# Nanobody mutations against a BrnT family toxin

The target is a BrnT family toxin from Rhodobacterales.

Target sequence: MRFSWDEAKREAVLAKHGIDFVDILPMFAGRLLVIPSHRDEPRWLAIGMVDGLEYAVVFTRRGDELRLISARRAKRNERRHYHAHEP

Starting nanobody, with residues numbered one by one along the chain shown: EVQLVESGGGLVQPGGSLRLSCTTSTSLSSIQLMGWYRQAPGKQRELVASISNEGSTNYADSMKGRFTISRDNARNTVFLEMNNLTTEDTAVYYCNAFLVNRALRLLDYWGQGTQVTVSS

Folding the sequences together gives this model.
Amino acid sequence: MRFSWDEAKREAVLAKHGIDFVDILPMFAGRLLVIPSHRDEPRWLAIGMVDGLEYAVVFTRRGDELRLISARRAKRNERRHYHAHEP
Amino acid sequence: EVQLVESGGGLVQPGGSLRLSCTTSTSLSSIQLMGWYRQAPGKQRELVASISNEGSTNYADSMKGRFTISRDNARNTVFLEMNNLTTEDTAVYYCNAFLVNRALRLLDYWGQGTQVTVSS
């Protein structure tokens, strides 16, 4: 699985949320809850785990790469959904 | 495991048309993104067109206006209509399915490819 992102967005997310896109990539090798996140283009919200913590990542598909758009810690409801059922 | 079977490739003259089909072993509504890619000799594989399970489409800039992707959920089939073909469209065309499998892993599945050859 190959990944890409806008470097300026990576820096902005790190400054705002304390999350570096590079550090959350292992999330995509594990179990994911994946929800459509945009009606006009194929974007999804992925909920998954890295090192015991839940993250929420907006991504799209660019060619054969996953392009990360934003990242944050998962919200309480998102964590509950992730752990309660598998879609 | 999702299986993808492409068909519809072949030899065609410049200016001609072809319709490629990709039939999946699972419901199209469960696949986040279906796509057509192509690879010409000595080149990297490139996106041609994609369509989401919600119907959103995306086209590589060089294919806009000539190629159309569509889907038929009842037949679990995605199509690529290719018009006004040139020798530069000669490539192996691959179907791709991008989805969350039953183990909740985000994965790609690829067909074996179908050859399209545009020649006089």

Nothing here was measured in a lab: the structures are computed, and each effect is called from how a structure prediction model rates the interface.

## Q32L

I'm worried Q32L might wreck binding. Should I be? Q32 sits in CDR1 of the starting nanobody, the first working design, where its side chain rests against W44 of the target. The mutation trades a polar side chain for a hydrophobic one of similar length.

Result: No, it seems to leave binding alone. The prediction rates the two designs about equal, so the working design stays as it was. The modelled pose does change, though. The binder's new leucine is only loosely in touch with the target's L32, V34, F59 and L66, and W44 is no longer its partner. A hydrophobic side chain probably tolerates these mostly hydrophobic neighbors, but such light contact offers no clear gain.

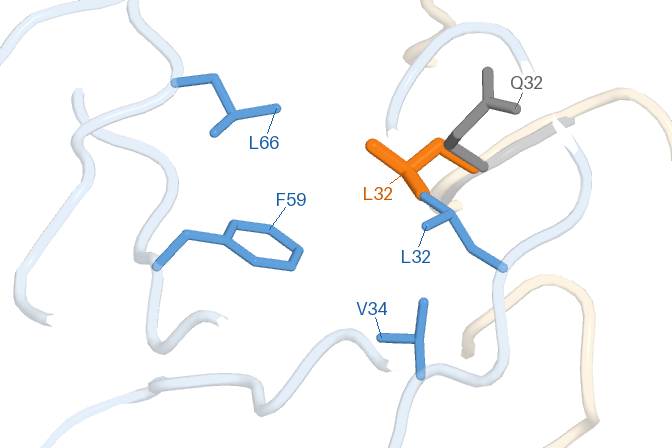
Close-up of Q32L, with the old binder laid onto the new pose; the old side chain is gray, the new one orange, and the target's L32, V34, F59 and L66 blue. In every panel, a dashed line is a polar contact in that particular model; only those that persist from model to model count as bonds in the text.

## R105N

True or false: with R105N, the binder no longer binds the target as well as the working design. R105 is in CDR3. Its side chain hydrogen-bonds to the backbone of the target's A29 and lies against G30. Asparagine is also polar, but it is shorter and carries no charge.

Result: True, it is predicted to bind far less well, and the mutation is dropped. The model no longer settles on a trustworthy arrangement of the two proteins, so there are no new contacts to interpret. The likely reason is size: asparagine is probably too short to do what the long arginine does at A29 and G30.

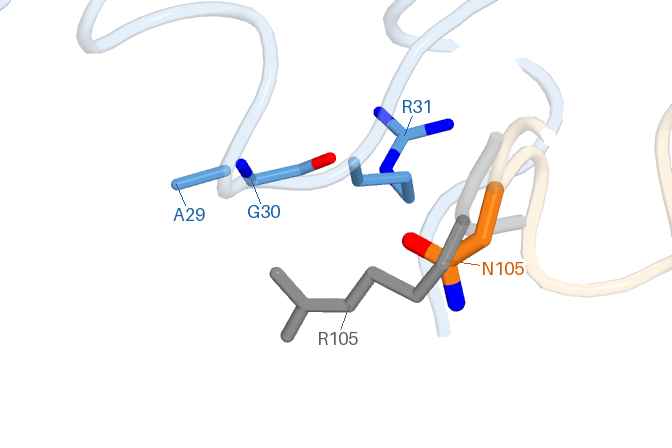
Close-up of R105N, with the target's A29, G30 and R31.

## L104G

Would L104G make the binder better? L104 is the CDR3 residue just before R105. Its side chain rests against the target's R31, while its backbone pairs by hydrogen bond with the backbone of the target's L32. Glycine removes the side chain altogether.

Result: Probably, yes. The design is predicted to bind better and becomes the working design. G104 keeps the backbone hydrogen bond to L32, as it can without a side chain, and gives up the contact with R31. Elsewhere, the binder's F98 loses its contact with W44. On paper the interface has only lost contacts, so they don't explain the gain. At most, the leucine side chain seems dispensable here.

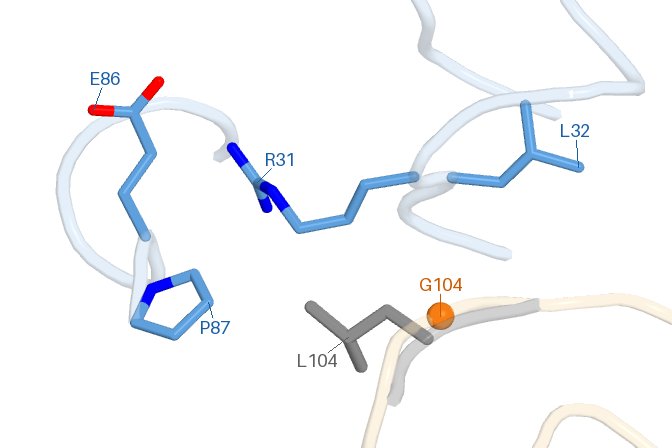
Close-up of L104G, with the target's R31, L32, E86 and P87.

## V100D

Does V100D compromise recognition of the target? V100, also in CDR3, places a small hydrophobic side chain against the target's V34. Aspartate is similar in size but negatively charged.

Result: Yes, recognition is predicted to be badly compromised, and the working design is kept. The model finds no arrangement it can stand behind, so the fate of the V34 contact can't be read. The probable cause is polarity, since a charged group gains nothing from a hydrophobic partner like valine and pays a price for leaving water.

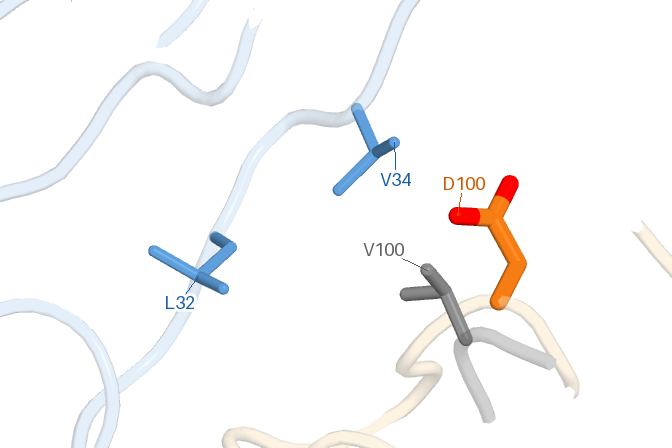
Close-up of V100D, with the variant laid onto the earlier design's pose and the target's L32 and V34 shown.

## Q32L, now alongside G104

Tell me whether Q32L leaves the binder binding the target better or worse than the working design. This is the same CDR1 mutation as before, but the working design now carries L104G. Q32 still rests against the target's W44.

Result: Worse, and by a wide margin, according to the prediction. The mutation is not carried forward. The pose shifts, and the binder's new leucine now sits against the target's L32 instead of W44. Losing W44 can't be the whole story, because the same mutation also lost it in the starting nanobody at no predicted cost. The contacts leave this difference unexplained, but it does show that a mutation's effect can depend on the rest of the binder.

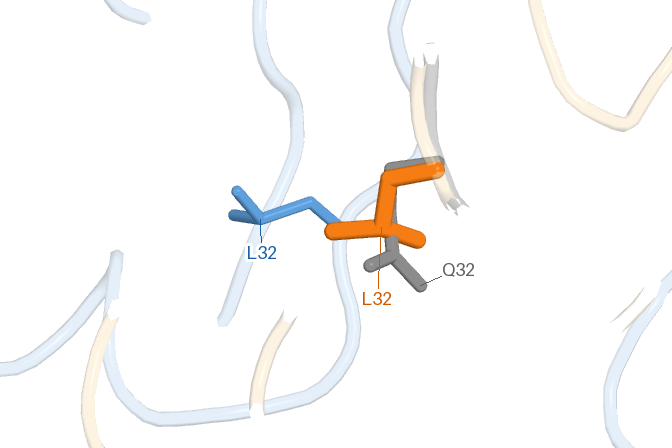
Close-up of Q32L, with the old binder laid onto the new pose and the target's L32 shown.

## F98Y

I'm worried F98Y might wreck binding. Should I be? F98 is a CDR3 residue whose aromatic ring lies against F59, R61 and L66 of the target. Tyrosine keeps the ring and adds a single hydroxyl group.

Result: Yes, binding is predicted to worsen greatly, and F98 stays. The modelled complex loses its definition, so no new contacts can be trusted. The ring itself is preserved, which points to the added hydroxyl: a polar group is probably unwelcome beside F59 and L66.

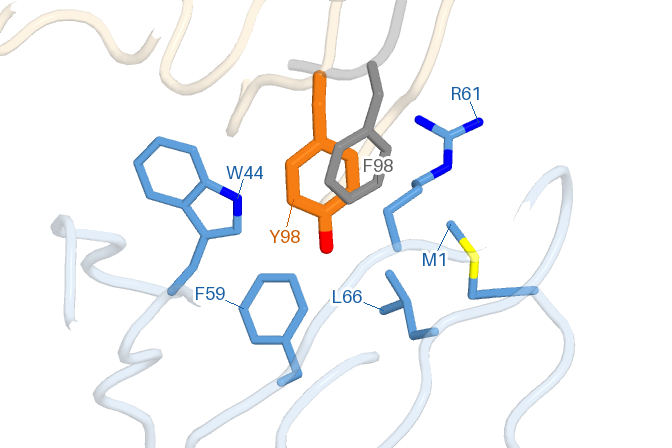
Close-up of F98Y, with the target's M1, W44, F59, R61 and L66.

## Q32I

True or false: with Q32I, the binder no longer binds the target as well as the working design. Here the CDR1 glutamine that touches the target's W44 becomes isoleucine, which is hydrophobic like leucine but branched closer to the backbone.

Result: True, it is expected to bind far less well, and Q32 remains. The model can't place this binder on the target with any assurance, so the contacts give no explanation. The outcome does match that of Q32L in this same working design.

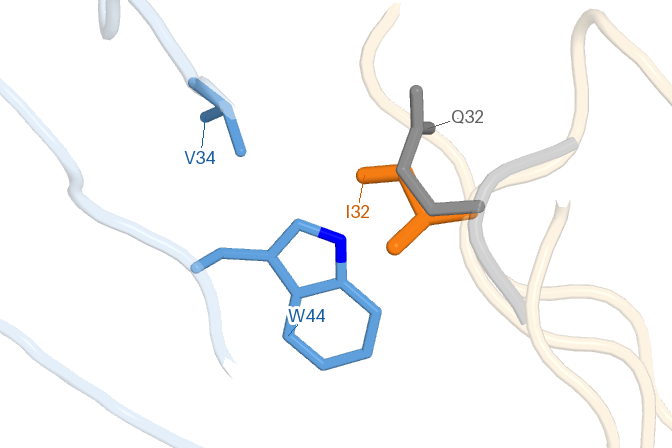
Close-up of Q32I, with the variant laid onto the earlier design's pose and the target's V34 and W44 shown.

## L106E

Would L106E make the binder better? L106, near the end of CDR3, rests against three hydrophobic residues of the target: F28, L32 and F59. Glutamate brings a negative charge.

Result: Probably not; it looks much worse in the prediction, and the mutation is rejected. No dependable pose comes out of the model. Charge is again the likely problem, as glutamate has little to gain among two phenylalanines and a leucine.

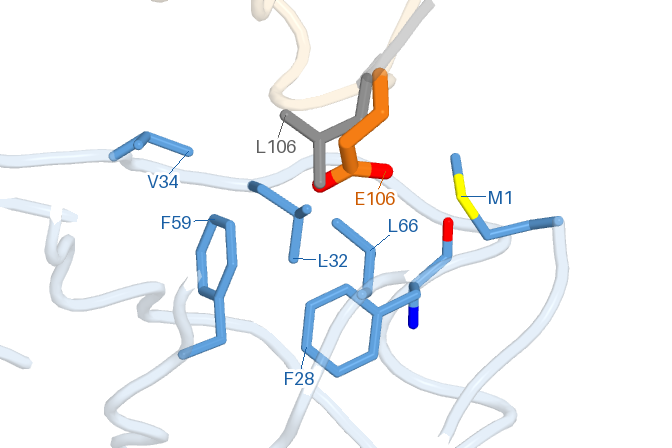
Close-up of L106E, with the variant laid onto the earlier design's pose and the target's M1, F28, L32, V34, F59 and L66 shown.

## Q32L + L33D + S56G

Does Q32L + L33D + S56G compromise recognition of the target? Two of these mutations are neighbors in CDR1 and the third is in CDR2. Q32 touches the target's W44; L33 touches P42, W44 and R61; S56 lies against E41.

Result: No, recognition is predicted to improve, and all three mutations enter the working design. The binder's L32 now sits against V34 and W44, a sensible match of hydrophobic surfaces. D33 keeps only W44, and G56 has just a faint contact with R39, D40 and P42. The binder's Y37, in the framework, gains a hydrogen bond to R61. The credit can't be divided: Q32L alone looked far worse in the previous working design, so the gain depends on its company, but L33D and S56G were never tried apart.

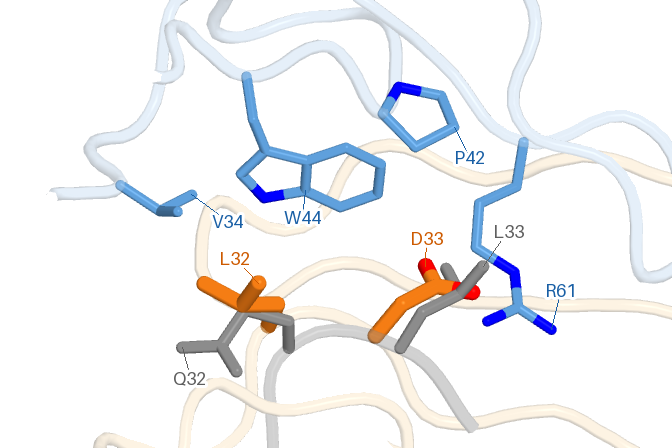
Close-up of Q32L + L33D, with the target's V34, P42, W44 and R61.

## G56A + V100I + G104V

Tell me whether G56A + V100I + G104V leaves the binder binding the target better or worse than the working design. Each mutation makes a side chain slightly larger. G56, in CDR2, is only faintly in touch with R39, D40 and P42; V100 rests against V34; G104 holds its backbone hydrogen bond to the target's L32.

Result: Worse, by a large predicted margin, so none of the three is kept. Yet the contacts look fuller than before. A56 meets D40, E41 and P42, I100 stays on V34, and V104 touches R31 while keeping the backbone bond. The added bulk may strain the fit somewhere, but the contacts don't show it, and the three mutations can't be told apart.

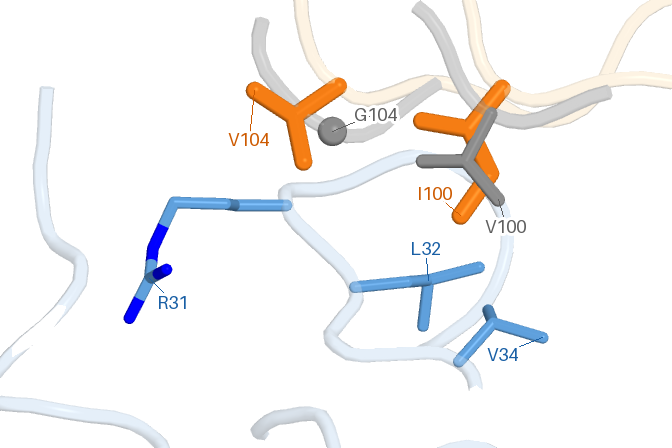
Close-up of V100I + G104V, with the target's R31, L32 and V34.

## L106P

I'm worried L106P might wreck binding. Should I be? This returns to the CDR3 leucine that sits against F28, L32 and F59 of the target. Proline is still nonpolar, but smaller and more rigid.

Result: Yes, binding is predicted to worsen, though less drastically than with L106E. The working design is unchanged. P106 touches M1 and L32, giving up both phenylalanines, which is probably where the smaller side chain costs most. Other contacts rearrange: D33 reaches R61, S52 reaches W44 and N53 hydrogen-bonds to W44, while Y37 loses its bond to R61. These gains evidently don't make up the difference.

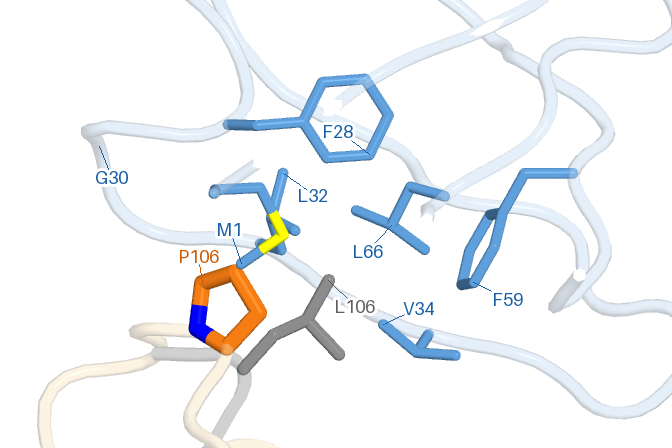
Close-up of L106P, with the target's M1, F28, G30, L32, V34, F59 and L66.

## S30G

True or false: with S30G, the binder no longer binds the target as well as the working design. S30 is in CDR1, close to L32 and D33 in sequence, but has no lasting contact with the target. Glycine removes its small polar side chain.

Result: False; it is predicted to bind better, and S30G joins the working design. G30 doesn't touch the target either. The one change at the interface is elsewhere, where the binder's F98 regains its contact with W44. An indirect effect through the shape of the loop is possible, but the contacts don't establish it.

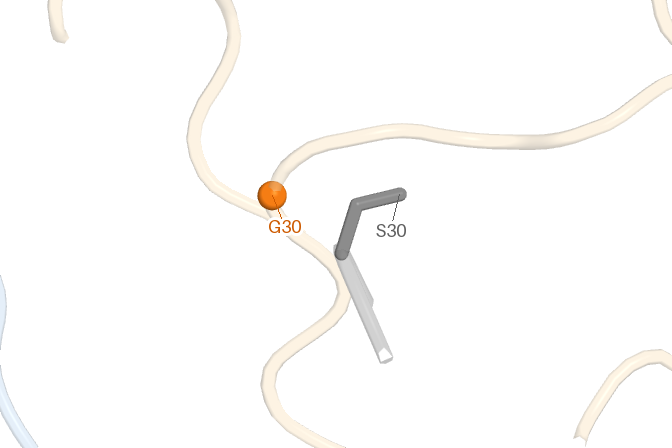
Close-up of S30G, where no target residue is close enough to be drawn.

## S50L

Would S50L make the binder better? S50 belongs to CDR2 and only grazes the target's P42. Leucine is larger and hydrophobic.

Result: Probably not; it looks worse in the prediction, and S50 is retained. L50 manages no more than glancing contact with P42 and R61. N96 gains a hydrogen bond to R61 and L106 gains M1, but F98 loses W44 again. The extra bulk appears to buy little and may disturb its surroundings.

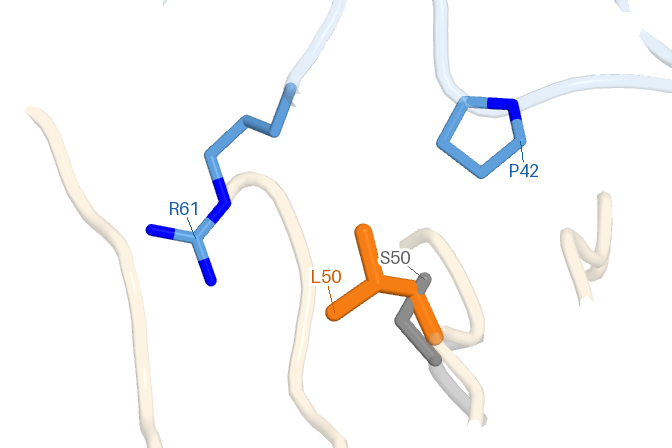
Close-up of S50L, with the target's P42 and R61.

## L99R

Does L99R compromise recognition of the target? L99 lies in CDR3 between two residues that do touch the target, F98 and V100, yet makes no steady contact itself. Arginine is longer and positively charged.

Result: No, recognition is predicted to be unaffected, and the working design stays as it is. R99 has no steady contact with the target either, which fits the flat outcome.

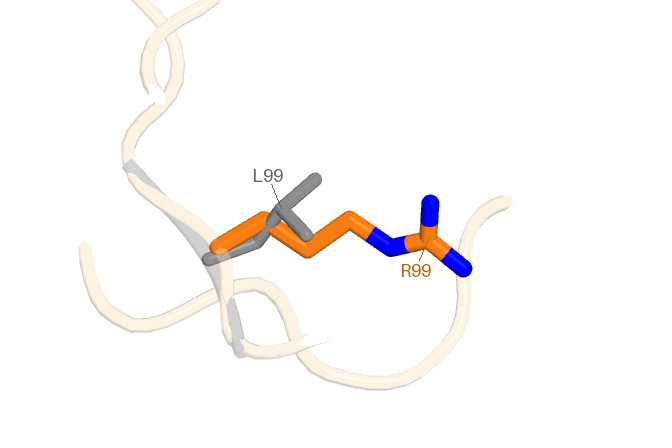
Close-up of L99R, where no target residue is close enough to be drawn.

## E54R

Tell me whether E54R leaves the binder binding the target better or worse than the working design. E54, in CDR2, lies against the target's P36. The mutation reverses its charge from negative to positive.

Result: Worse, the model predicts, and E54 is kept. R54 still rests against P36, and R105 even adds a hydrogen bond to the backbone of G30, but F98 loses W44. Charge may matter too, since a positive side chain is a doubtful neighbor for the target's own R39 nearby.

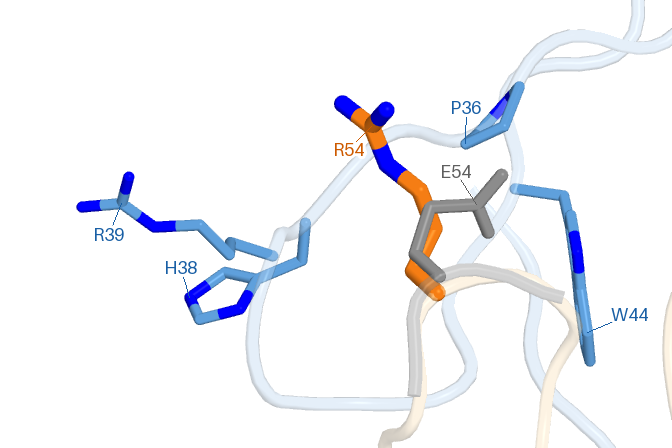
Close-up of E54R, with the target's P36, H38, R39 and W44.

## V100G

I'm worried V100G might wreck binding. Should I be? V100 is the CDR3 valine resting against the target's V34, and glycine leaves nothing in its place.

Result: Yes, binding is predicted to worsen severely, and V100 stays. G100 has no steady contact with the target, and F98 loses W44 as well. Losing the hydrophobic contact with V34 is the likely cause.

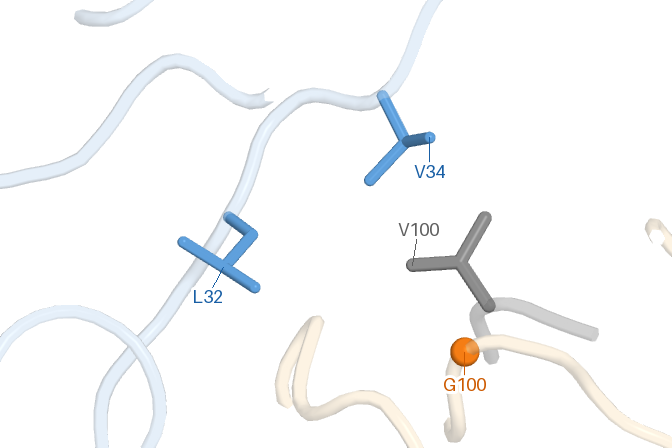
Close-up of V100G, with the target's L32 and V34.

## The best design

The best design is the working design that carries Q32L, L33D, S56G, S30G and L104G. It is predicted to bind far better than the starting nanobody, and its modelled interface is a confident one.

Final sequence: EVQLVESGGGLVQPGGSLRLSCTTSTSLSGILDMGWYRQAPGKQRELVASISNEGGTNYADSMKGRFTISRDNARNTVFLEMNNLTTEDTAVYYCNAFLVNRAGRLLDYWGQGTQVTVSS

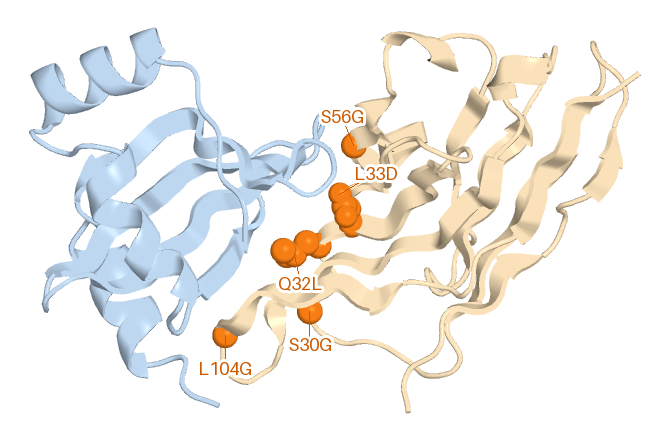
The whole final complex, with the target pale blue, the binder pale orange, and the side chains that differ from the start as orange spheres.

## What this target wants from a binder

The predictions favor a CDR3 that brings hydrophobic side chains to a largely hydrophobic patch of the target. F98 serves W44, F59, R61 and L66, and even one added hydroxyl is predicted to be costly. Position 100 needs a modest hydrophobic side chain against V34: both a charge and an empty space look very poor, while isoleucine was tried only in company. Position 106 favors leucine against F28 and L32, with proline worse and glutamate far worse.

Between them, R105 seems to need its length to reach the backbone of A29. Position 104 does well as glycine, provided its backbone bond to the target's L32 remains; valine there was tested only within a failing trio.

In CDR1, leucine at position 32 can sit well against V34 and W44, but its predicted value depends on the rest of the binder. D33 and G56 arrived with it, so their separate worth is unknown. G30 helps without touching the target, for reasons that remain unclear.

In CDR2, a small residue at position 50 and a negative one at position 54 are favored over the alternatives tried. Above all, the predictions advise against putting charge or extra polarity where the target is hydrophobic, and against assuming that more contacts mean better binding.